Scientist: The target is a DUF1993 domain-containing protein from Alphaproteobacteria: MTVSFFDLGVPTFLQTVRSVGVCLDKATVHCRETGTDPDELVSARLFPDMAPFFFQIECIDNYSVWGLDAIRGSVFNPPDLVGPVPFRALQARISGTEAALTNLTPEEVNAWSGKKLDMQIHTDPQKTAFVAETYLLSFLLPNFYFHAVTAYDILRAQGVPIGKRDFEGQLRSNIR

The starting design is a 66-residue minibinder: MEEQLARADEYGLTEEQKAAFVAYANRFLVVRGVDDPANRKPGETPEDTKRRFLKNALFFYLFLFR

Predicted structure:
């Protein structure tokens, strides 16, 4: 049994996106129980020079859905920044990310395996040369998890009663 | 630039980070060829093209470094 490019990417992103959704739901329950407004979480951050919570959520979507879409077109065109929005809009953003990932098929995504990608990620004149696998494993996944973990940690630091198992989510005990 | 610095404030950038963004954006304009006619979309003035490039520069600054 080998792991396909689809299996490396799409289910991997989905496991964590769903877990973030659960963490957001638990944050709303916590706010209700403590009489606080969940919209106060939107601009929360771990440290004054770190990005706020809403940006972490934008990045979870961008480093999964937009990142994979860039492989299809071989184009690294940025989406519009959304900016601060109410907490319920952040929940909707994560639900949208989940839906978009669920709509990707093994047939389409596996066709990208080995695809060469020359992307200009920095302001240096030199493009970064990837194949789809190294782009996913060395660029998308590390950045995706950086922001997903930061989102978790902001909620935890704000007192939301979430733990490691909430972030871990549903393990992929795939025997097929 | 003023438009994108106001956006940077929404994202909570410190004054030091905004200065770093300005430096990044100026290099971004050069490297990505803001003045190259091939990069102008139909109906854009040079100022419209620069506005679009600065918007993209803020996106990449935030997502690559923040």

Where do they meet?

Colleague: Binder helices 1 and 3 lie against a largely hydrophobic patch that includes target Phe55, Trp66 and Leu81. The loop after binder helix 1 meets target Arg45 and Asp49, and helix 2 reaches target Gln120 and Thr123. Every structure and outcome here comes from computation, not laboratory measurement.

Scientist: What does E10D do in binder helix 1, where Glu10 rests against target Pro84?

Colleague: Predicted affinity is about unchanged, so the starting design remains the running best. Asp10 keeps both the negative charge and the contact with target Pro84, which suggests that the extra length of glutamate matters little.

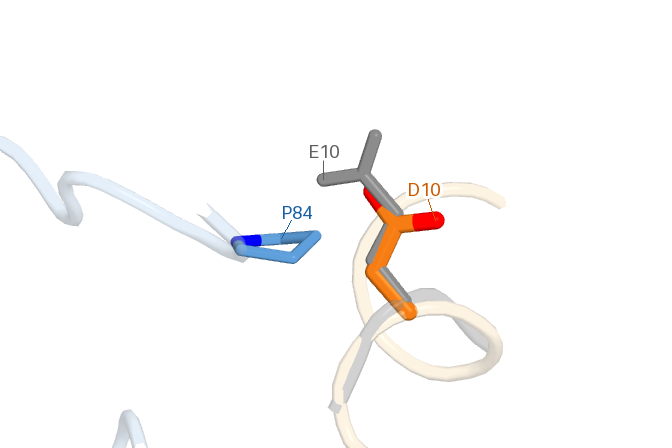
E10D beside target Pro84, with the old side chain in gray, the new one in orange and the target in blue. Each close-up shows one of several predicted models, with close polar atoms joined by dashes; the text follows the consensus of the predictions, so the two can differ.

Scientist: And E10F, replacing that same glutamate beside target Pro84 with an aromatic ring?

Colleague: That design is predicted to bind worse. Phe10 still touches the proline, but binder Tyr11 loses its hydrogen bond and packing with target Glu58, and binder Arg32 loses its bond to the backbone of target Gln120. The bulky ring may disturb how its neighbor Tyr11 sits.

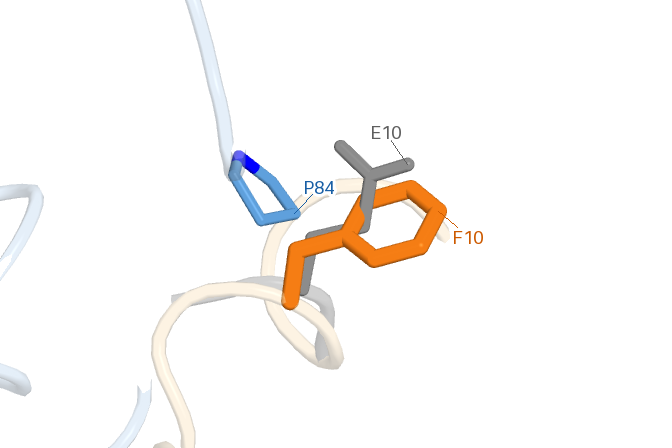
E10F on the binder, with target Pro84.

Scientist: What about R7K with G12Q? Binder Arg7 in helix 1 touches target Leu81 and bonds to its backbone, while the backbone of Gly12, in the following loop, bonds to target Arg45.

Colleague: Predicted affinity rises, and this becomes the running best. Lys7 still touches target Leu81, without the hydrogen bond in this model. Gln12 keeps the backbone bond, adds side-chain hydrogen bonds to target Ser43 and Arg45, and lies against Arg45 and Pro52. Binder Tyr11 also gains a bond to the backbone of target Val82. Glutamine plausibly reaches polar partners that glycine cannot, though neither substitution is tested alone.

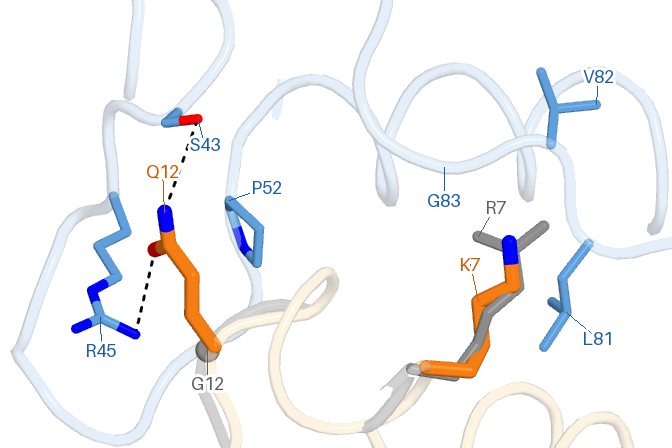
G12Q and R7K with target Ser43, Arg45, Pro52, Leu81, Val82 and Gly83.

Scientist: In binder helix 3, Leu62 sits against target Phe55 and Leu81. How does L62E fare?

Colleague: It is predicted to weaken binding greatly and is not kept. The binder cannot be placed reliably, so its new contacts are unknown. A likely cause is the cost of burying a charged carboxylate against two hydrophobic side chains.

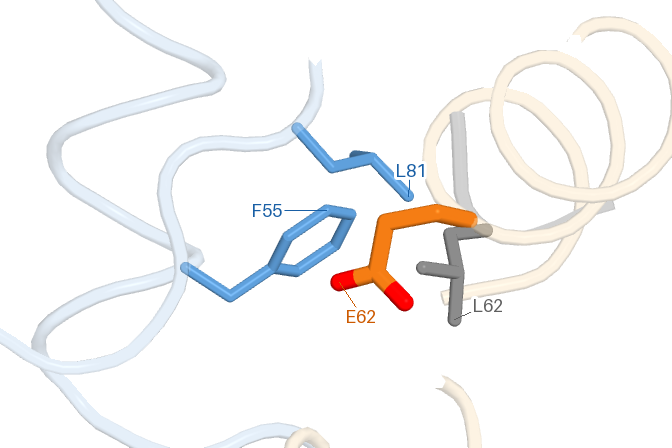
L62E laid onto the earlier design's pose, with target Phe55 and Leu81.

Scientist: Take Y11A with Q12M. Binder Tyr11 touches target Phe54, Phe55, Glu58, Leu81 and Gly83, and hydrogen-bonds to Glu58 and the Val82 and Gly83 backbones. Gln12 has its bonds to target Ser43 and Arg45.

Colleague: Predicted affinity falls steeply, with no dependable binding arrangement, and the running best stands. Alanine removes the ring and hydroxyl, while methionine lacks glutamine's hydrogen-bonding amide. Either loss could be responsible.

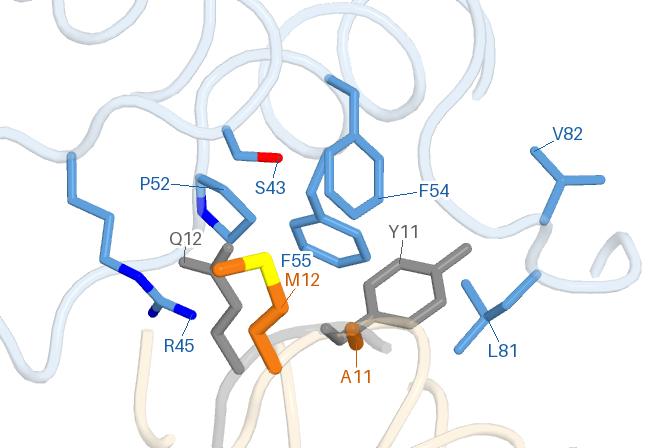
Y11A and Q12M with target Ser43, Arg45, Pro52, Phe54, Phe55, Leu81 and Val82.

Scientist: How about Q12I with R27Y? Binder Gln12 engages target Ser43, Arg45 and Pro52, whereas Arg27 in helix 2 only grazes target Thr123.

Colleague: This pair is predicted to bind far worse, and its position on the target is uncertain. Isoleucine cannot make side-chain hydrogen bonds, and its branching near the backbone may strain the loop. The new tyrosine could also contribute.

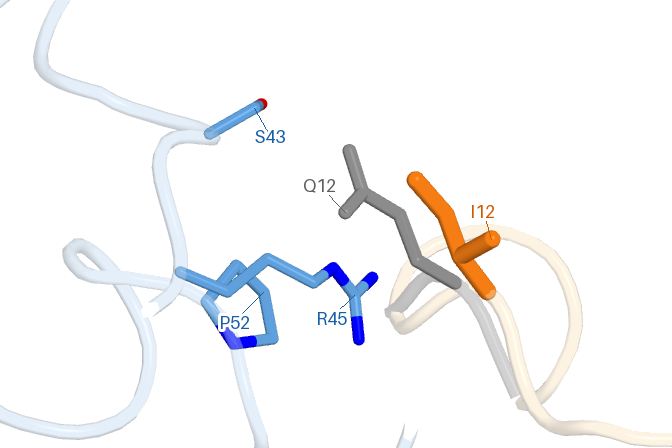
Q12I with target Ser43, Arg45 and Pro52.

Scientist: Binder Gln17, in helix 2, hydrogen-bonds to the backbone of target Asp49. What happens with Q17R?

Colleague: The substitution is expected to reduce affinity, so glutamine stays. Arg17 forms a salt bridge with target Asp49, but the backbone bond disappears, as does binder Thr14's contact with that aspartate. A charge pair competing with water may not repay those losses.

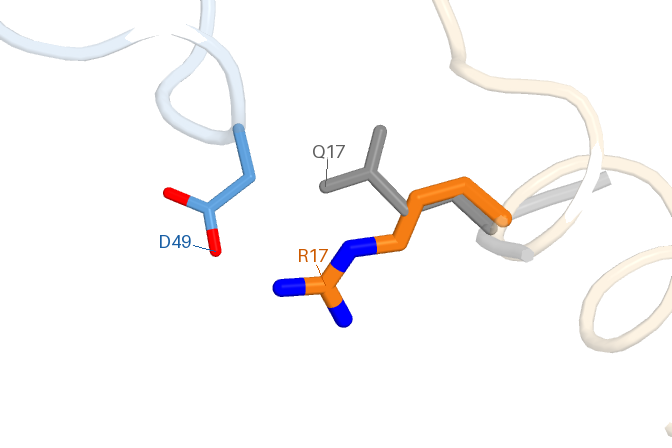
Q17R beside target Asp49.

Scientist: And Q12F alone, replacing the binder glutamine that bonds to target Ser43 and Arg45 and touches Pro52?

Colleague: Predicted affinity falls relative to the running best. Phe12 lies against all three residues but hydrogen-bonds to none. Binder Tyr11 also loses its packing with target Glu58 and its bond to the Val82 backbone. This suggests that filling the space is not enough, and that the polar contacts matter.

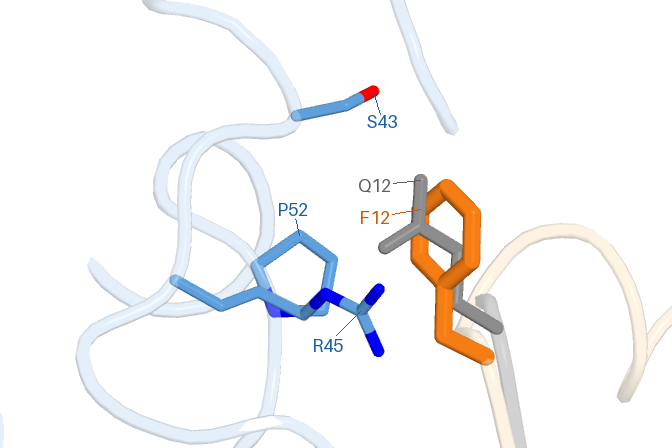
Q12F with target Ser43, Arg45 and Pro52.

Scientist: What does L58W do? Binder Leu58, in helix 3, leans on target Leu81.

Colleague: The design is predicted to bind much worse and is set aside. There is no trustworthy pose to inspect. Tryptophan is hydrophobic too, so its size and shape are the likelier problem, perhaps crowding the binder side chains gathered around target Leu81.

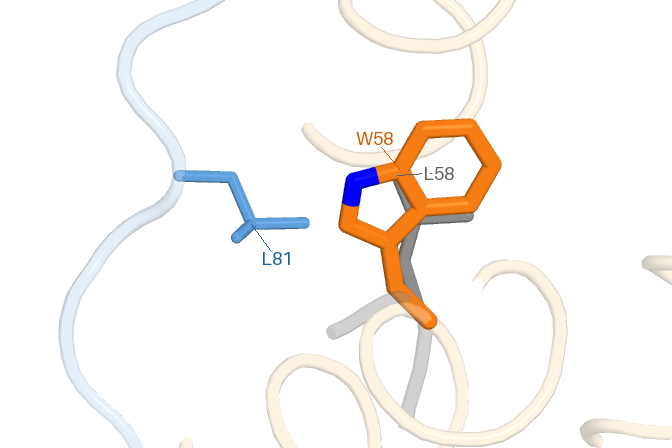
L58W beside target Leu81.

Scientist: Consider Q17E with V31I, both in binder helix 2. Gln17 bonds to the backbone of target Asp49, and Val31 touches target Thr123.

Colleague: Together they are expected to reduce affinity sharply, and neither is kept. Glu17 hardly reaches target Asp49, while Ile31 touches target Thr123 and Pro125. Binder Thr14 loses its Asp49 contact, binder Arg32 loses a hydrogen bond to target Gln120, and binder Arg66 comes close to the similarly charged target Arg45. Repulsion between Glu17 and the aspartate is plausible, but the two substitutions cannot be separated.

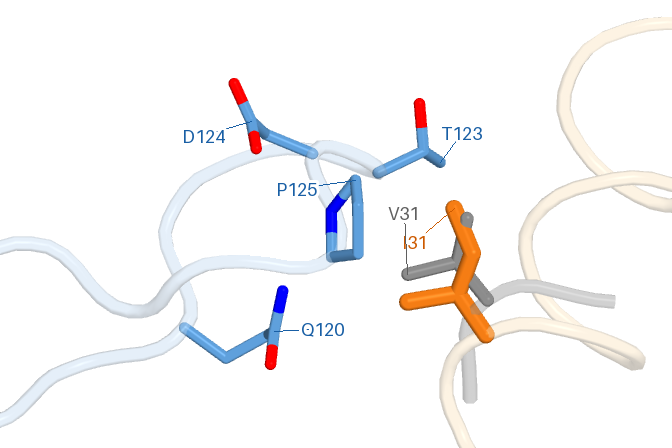
V31I with target Gln120, Thr123, Asp124 and Pro125.

Scientist: Binder Arg32, in helix 2, lies against target Gln120 and bonds to both its backbone and side chain. What about R32K?

Colleague: It is predicted to bind about as well, and the running best keeps arginine. Lys32 retains both kinds of hydrogen bond without the packing, so a long, positively charged donor appears sufficient.

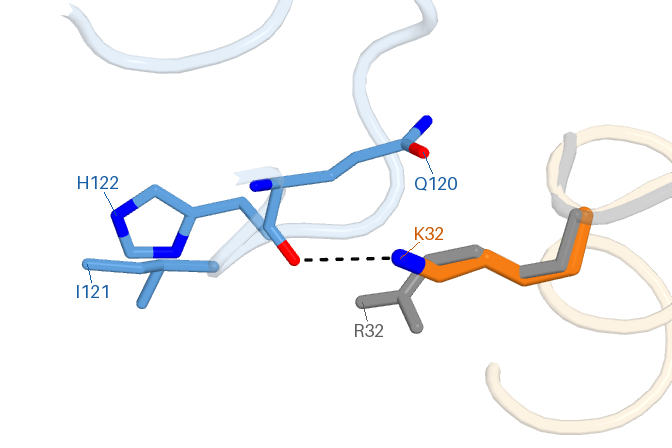
R32K with target Gln120, Ile121 and His122.

Scientist: What of Y11I, at the binder tyrosine that sits among target Phe54, Phe55 and Leu81 and bonds to Glu58, Val82 and Gly83?

Colleague: Predicted affinity falls a long way, and no reliable complex emerges, so tyrosine stays. Isoleucine is hydrophobic but shorter, with no ring or hydroxyl. This pocket probably needs tyrosine's combination of broad packing and hydrogen bonding, which also fits the design containing Y11A.

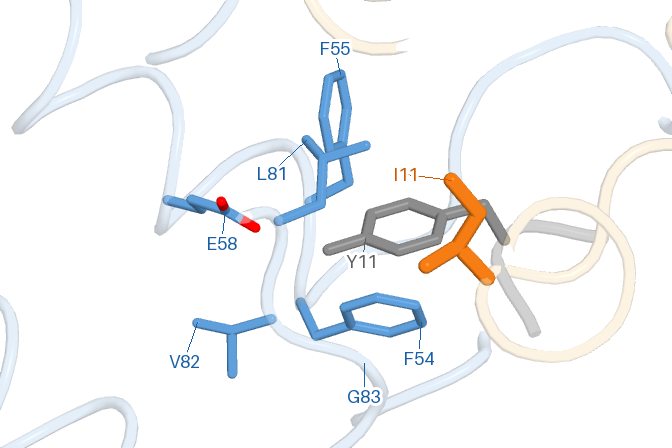
Y11I with target Phe54, Phe55, Glu58, Leu81, Val82 and Gly83.

Scientist: In binder helix 3, Phe63 touches target Asn62, Tyr63, Trp66 and Phe139, and its backbone bonds to that tyrosine. How does F63L fare?

Colleague: It is predicted to strengthen binding and joins R7K and G12Q in the running best. Leu63 keeps the backbone bond and rests against target Tyr63 and Trp66. Binder Tyr24 gains a bond to the backbone of target Ile121, which binder Phe60 now touches. Meanwhile, binder Phe28 leaves target Thr123, and Arg32 loses its packing and side-chain bond with target Gln120. The smaller leucine may let nearby residues settle closer to target Ile121.

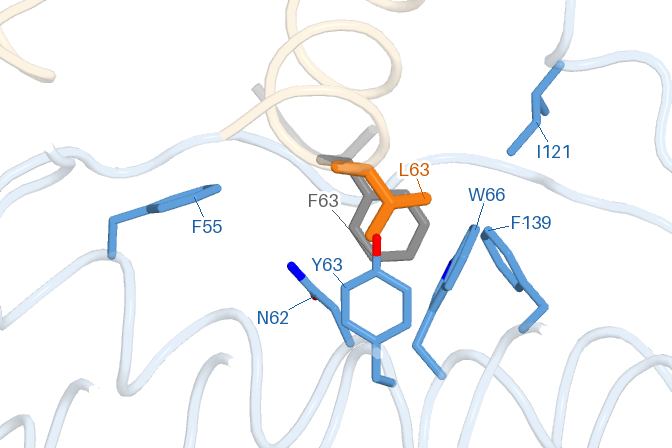
F63L with target Phe55, Asn62, Tyr63, Trp66, Ile121 and Phe139.

Scientist: And R66Y at the binder's C-terminus? Arg66 bonds to the backbone of target Asp49 and touches target Ala51 and Phe55.

Colleague: This substitution is expected to enhance affinity, giving a new running best. Tyr66 gives up that bond but spreads across target Met50, Ala51, Pro52 and Phe55. Binder Gln17 and Arg32 gain packing with target Asp49 and Gln120, respectively, while Gln12 loses its side-chain bond to target Arg45. A ring probably suits this nonpolar patch, and removing a positive charge near Arg45 may help.

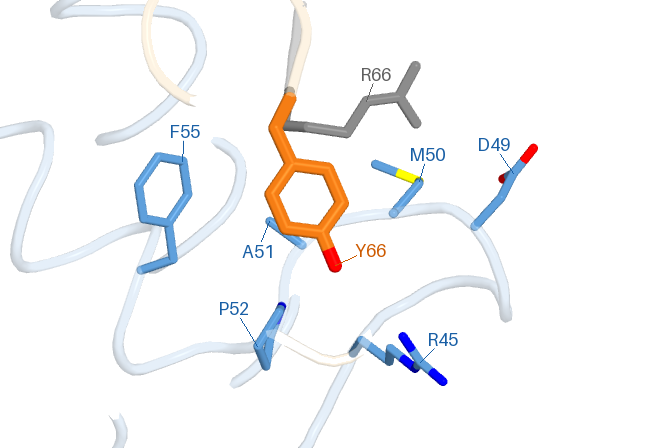
R66Y with target Arg45, Asp49, Met50, Ala51, Pro52 and Phe55.

Scientist: What about T14N with Y66V? Binder Thr14, in the first loop, touches target Asp49, and Tyr66 covers the patch you just described.

Colleague: The pair is predicted to weaken binding substantially and is not kept. Asn14 only brushes target Asp49, and binder Gln17 loses its packing there, although Gln12 regains its bond to target Arg45. Val66 reaches target Ala51 and Phe55 but not Met50 or Pro52. Reduced coverage of this target loop may explain the result, with either substitution contributing.

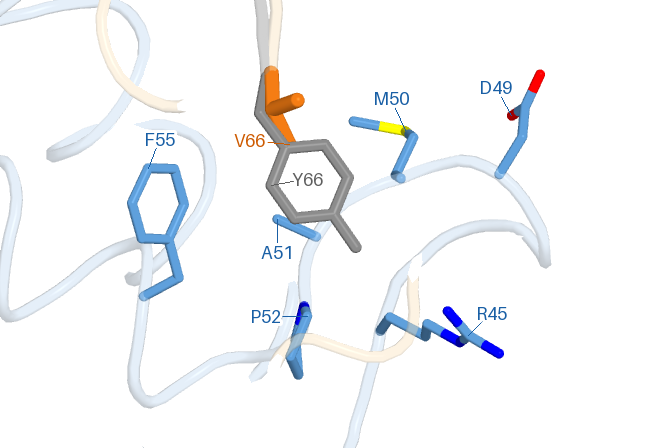
Y66V with target Arg45, Asp49, Met50, Ala51, Pro52 and Phe55.

Scientist: Which design is best overall?

Colleague: The one carrying R7K, G12Q, F63L and R66Y, which is predicted to bind far better than the start, with a confidently modelled interface: MEEQLAKADEYQLTEEQKAAFVAYANRFLVVRGVDDPANRKPGETPEDTKRRFLKNALFFYLLLFY

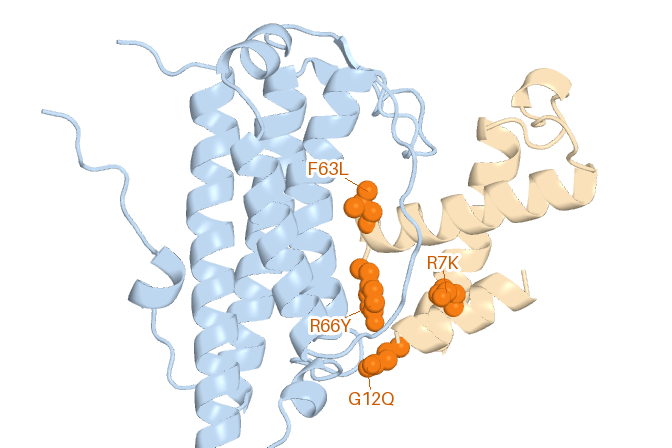
The final complex, with the target in pale blue, the binder in pale orange and side chains that differ from the start as orange spheres.

Scientist: So what does this target want from a binder?

Colleague: The predictions favor a hydrophobic center of well-fitted side chains. Binder Tyr11 supplies a ring and hydrogen bonds beside target Phe55 and Glu58. In helix 3, Leu58, Phe59 and Leu62 gather around target Leu81, while Phe60 and Leu64 reach target Ile121. Leucine is favored over phenylalanine at binder position 63, and tyrosine over arginine at 66.

At the edges, they favor neutral hydrogen-bonding glutamines at binder positions 12 and 17, and accept arginine or lysine at 32 and either acidic residue at 10. They argue against removing Tyr11, placing glutamate at 62 or tryptophan at 58, putting phenylalanine at 10 or 12, and introducing charge at 17, even where it makes a salt bridge.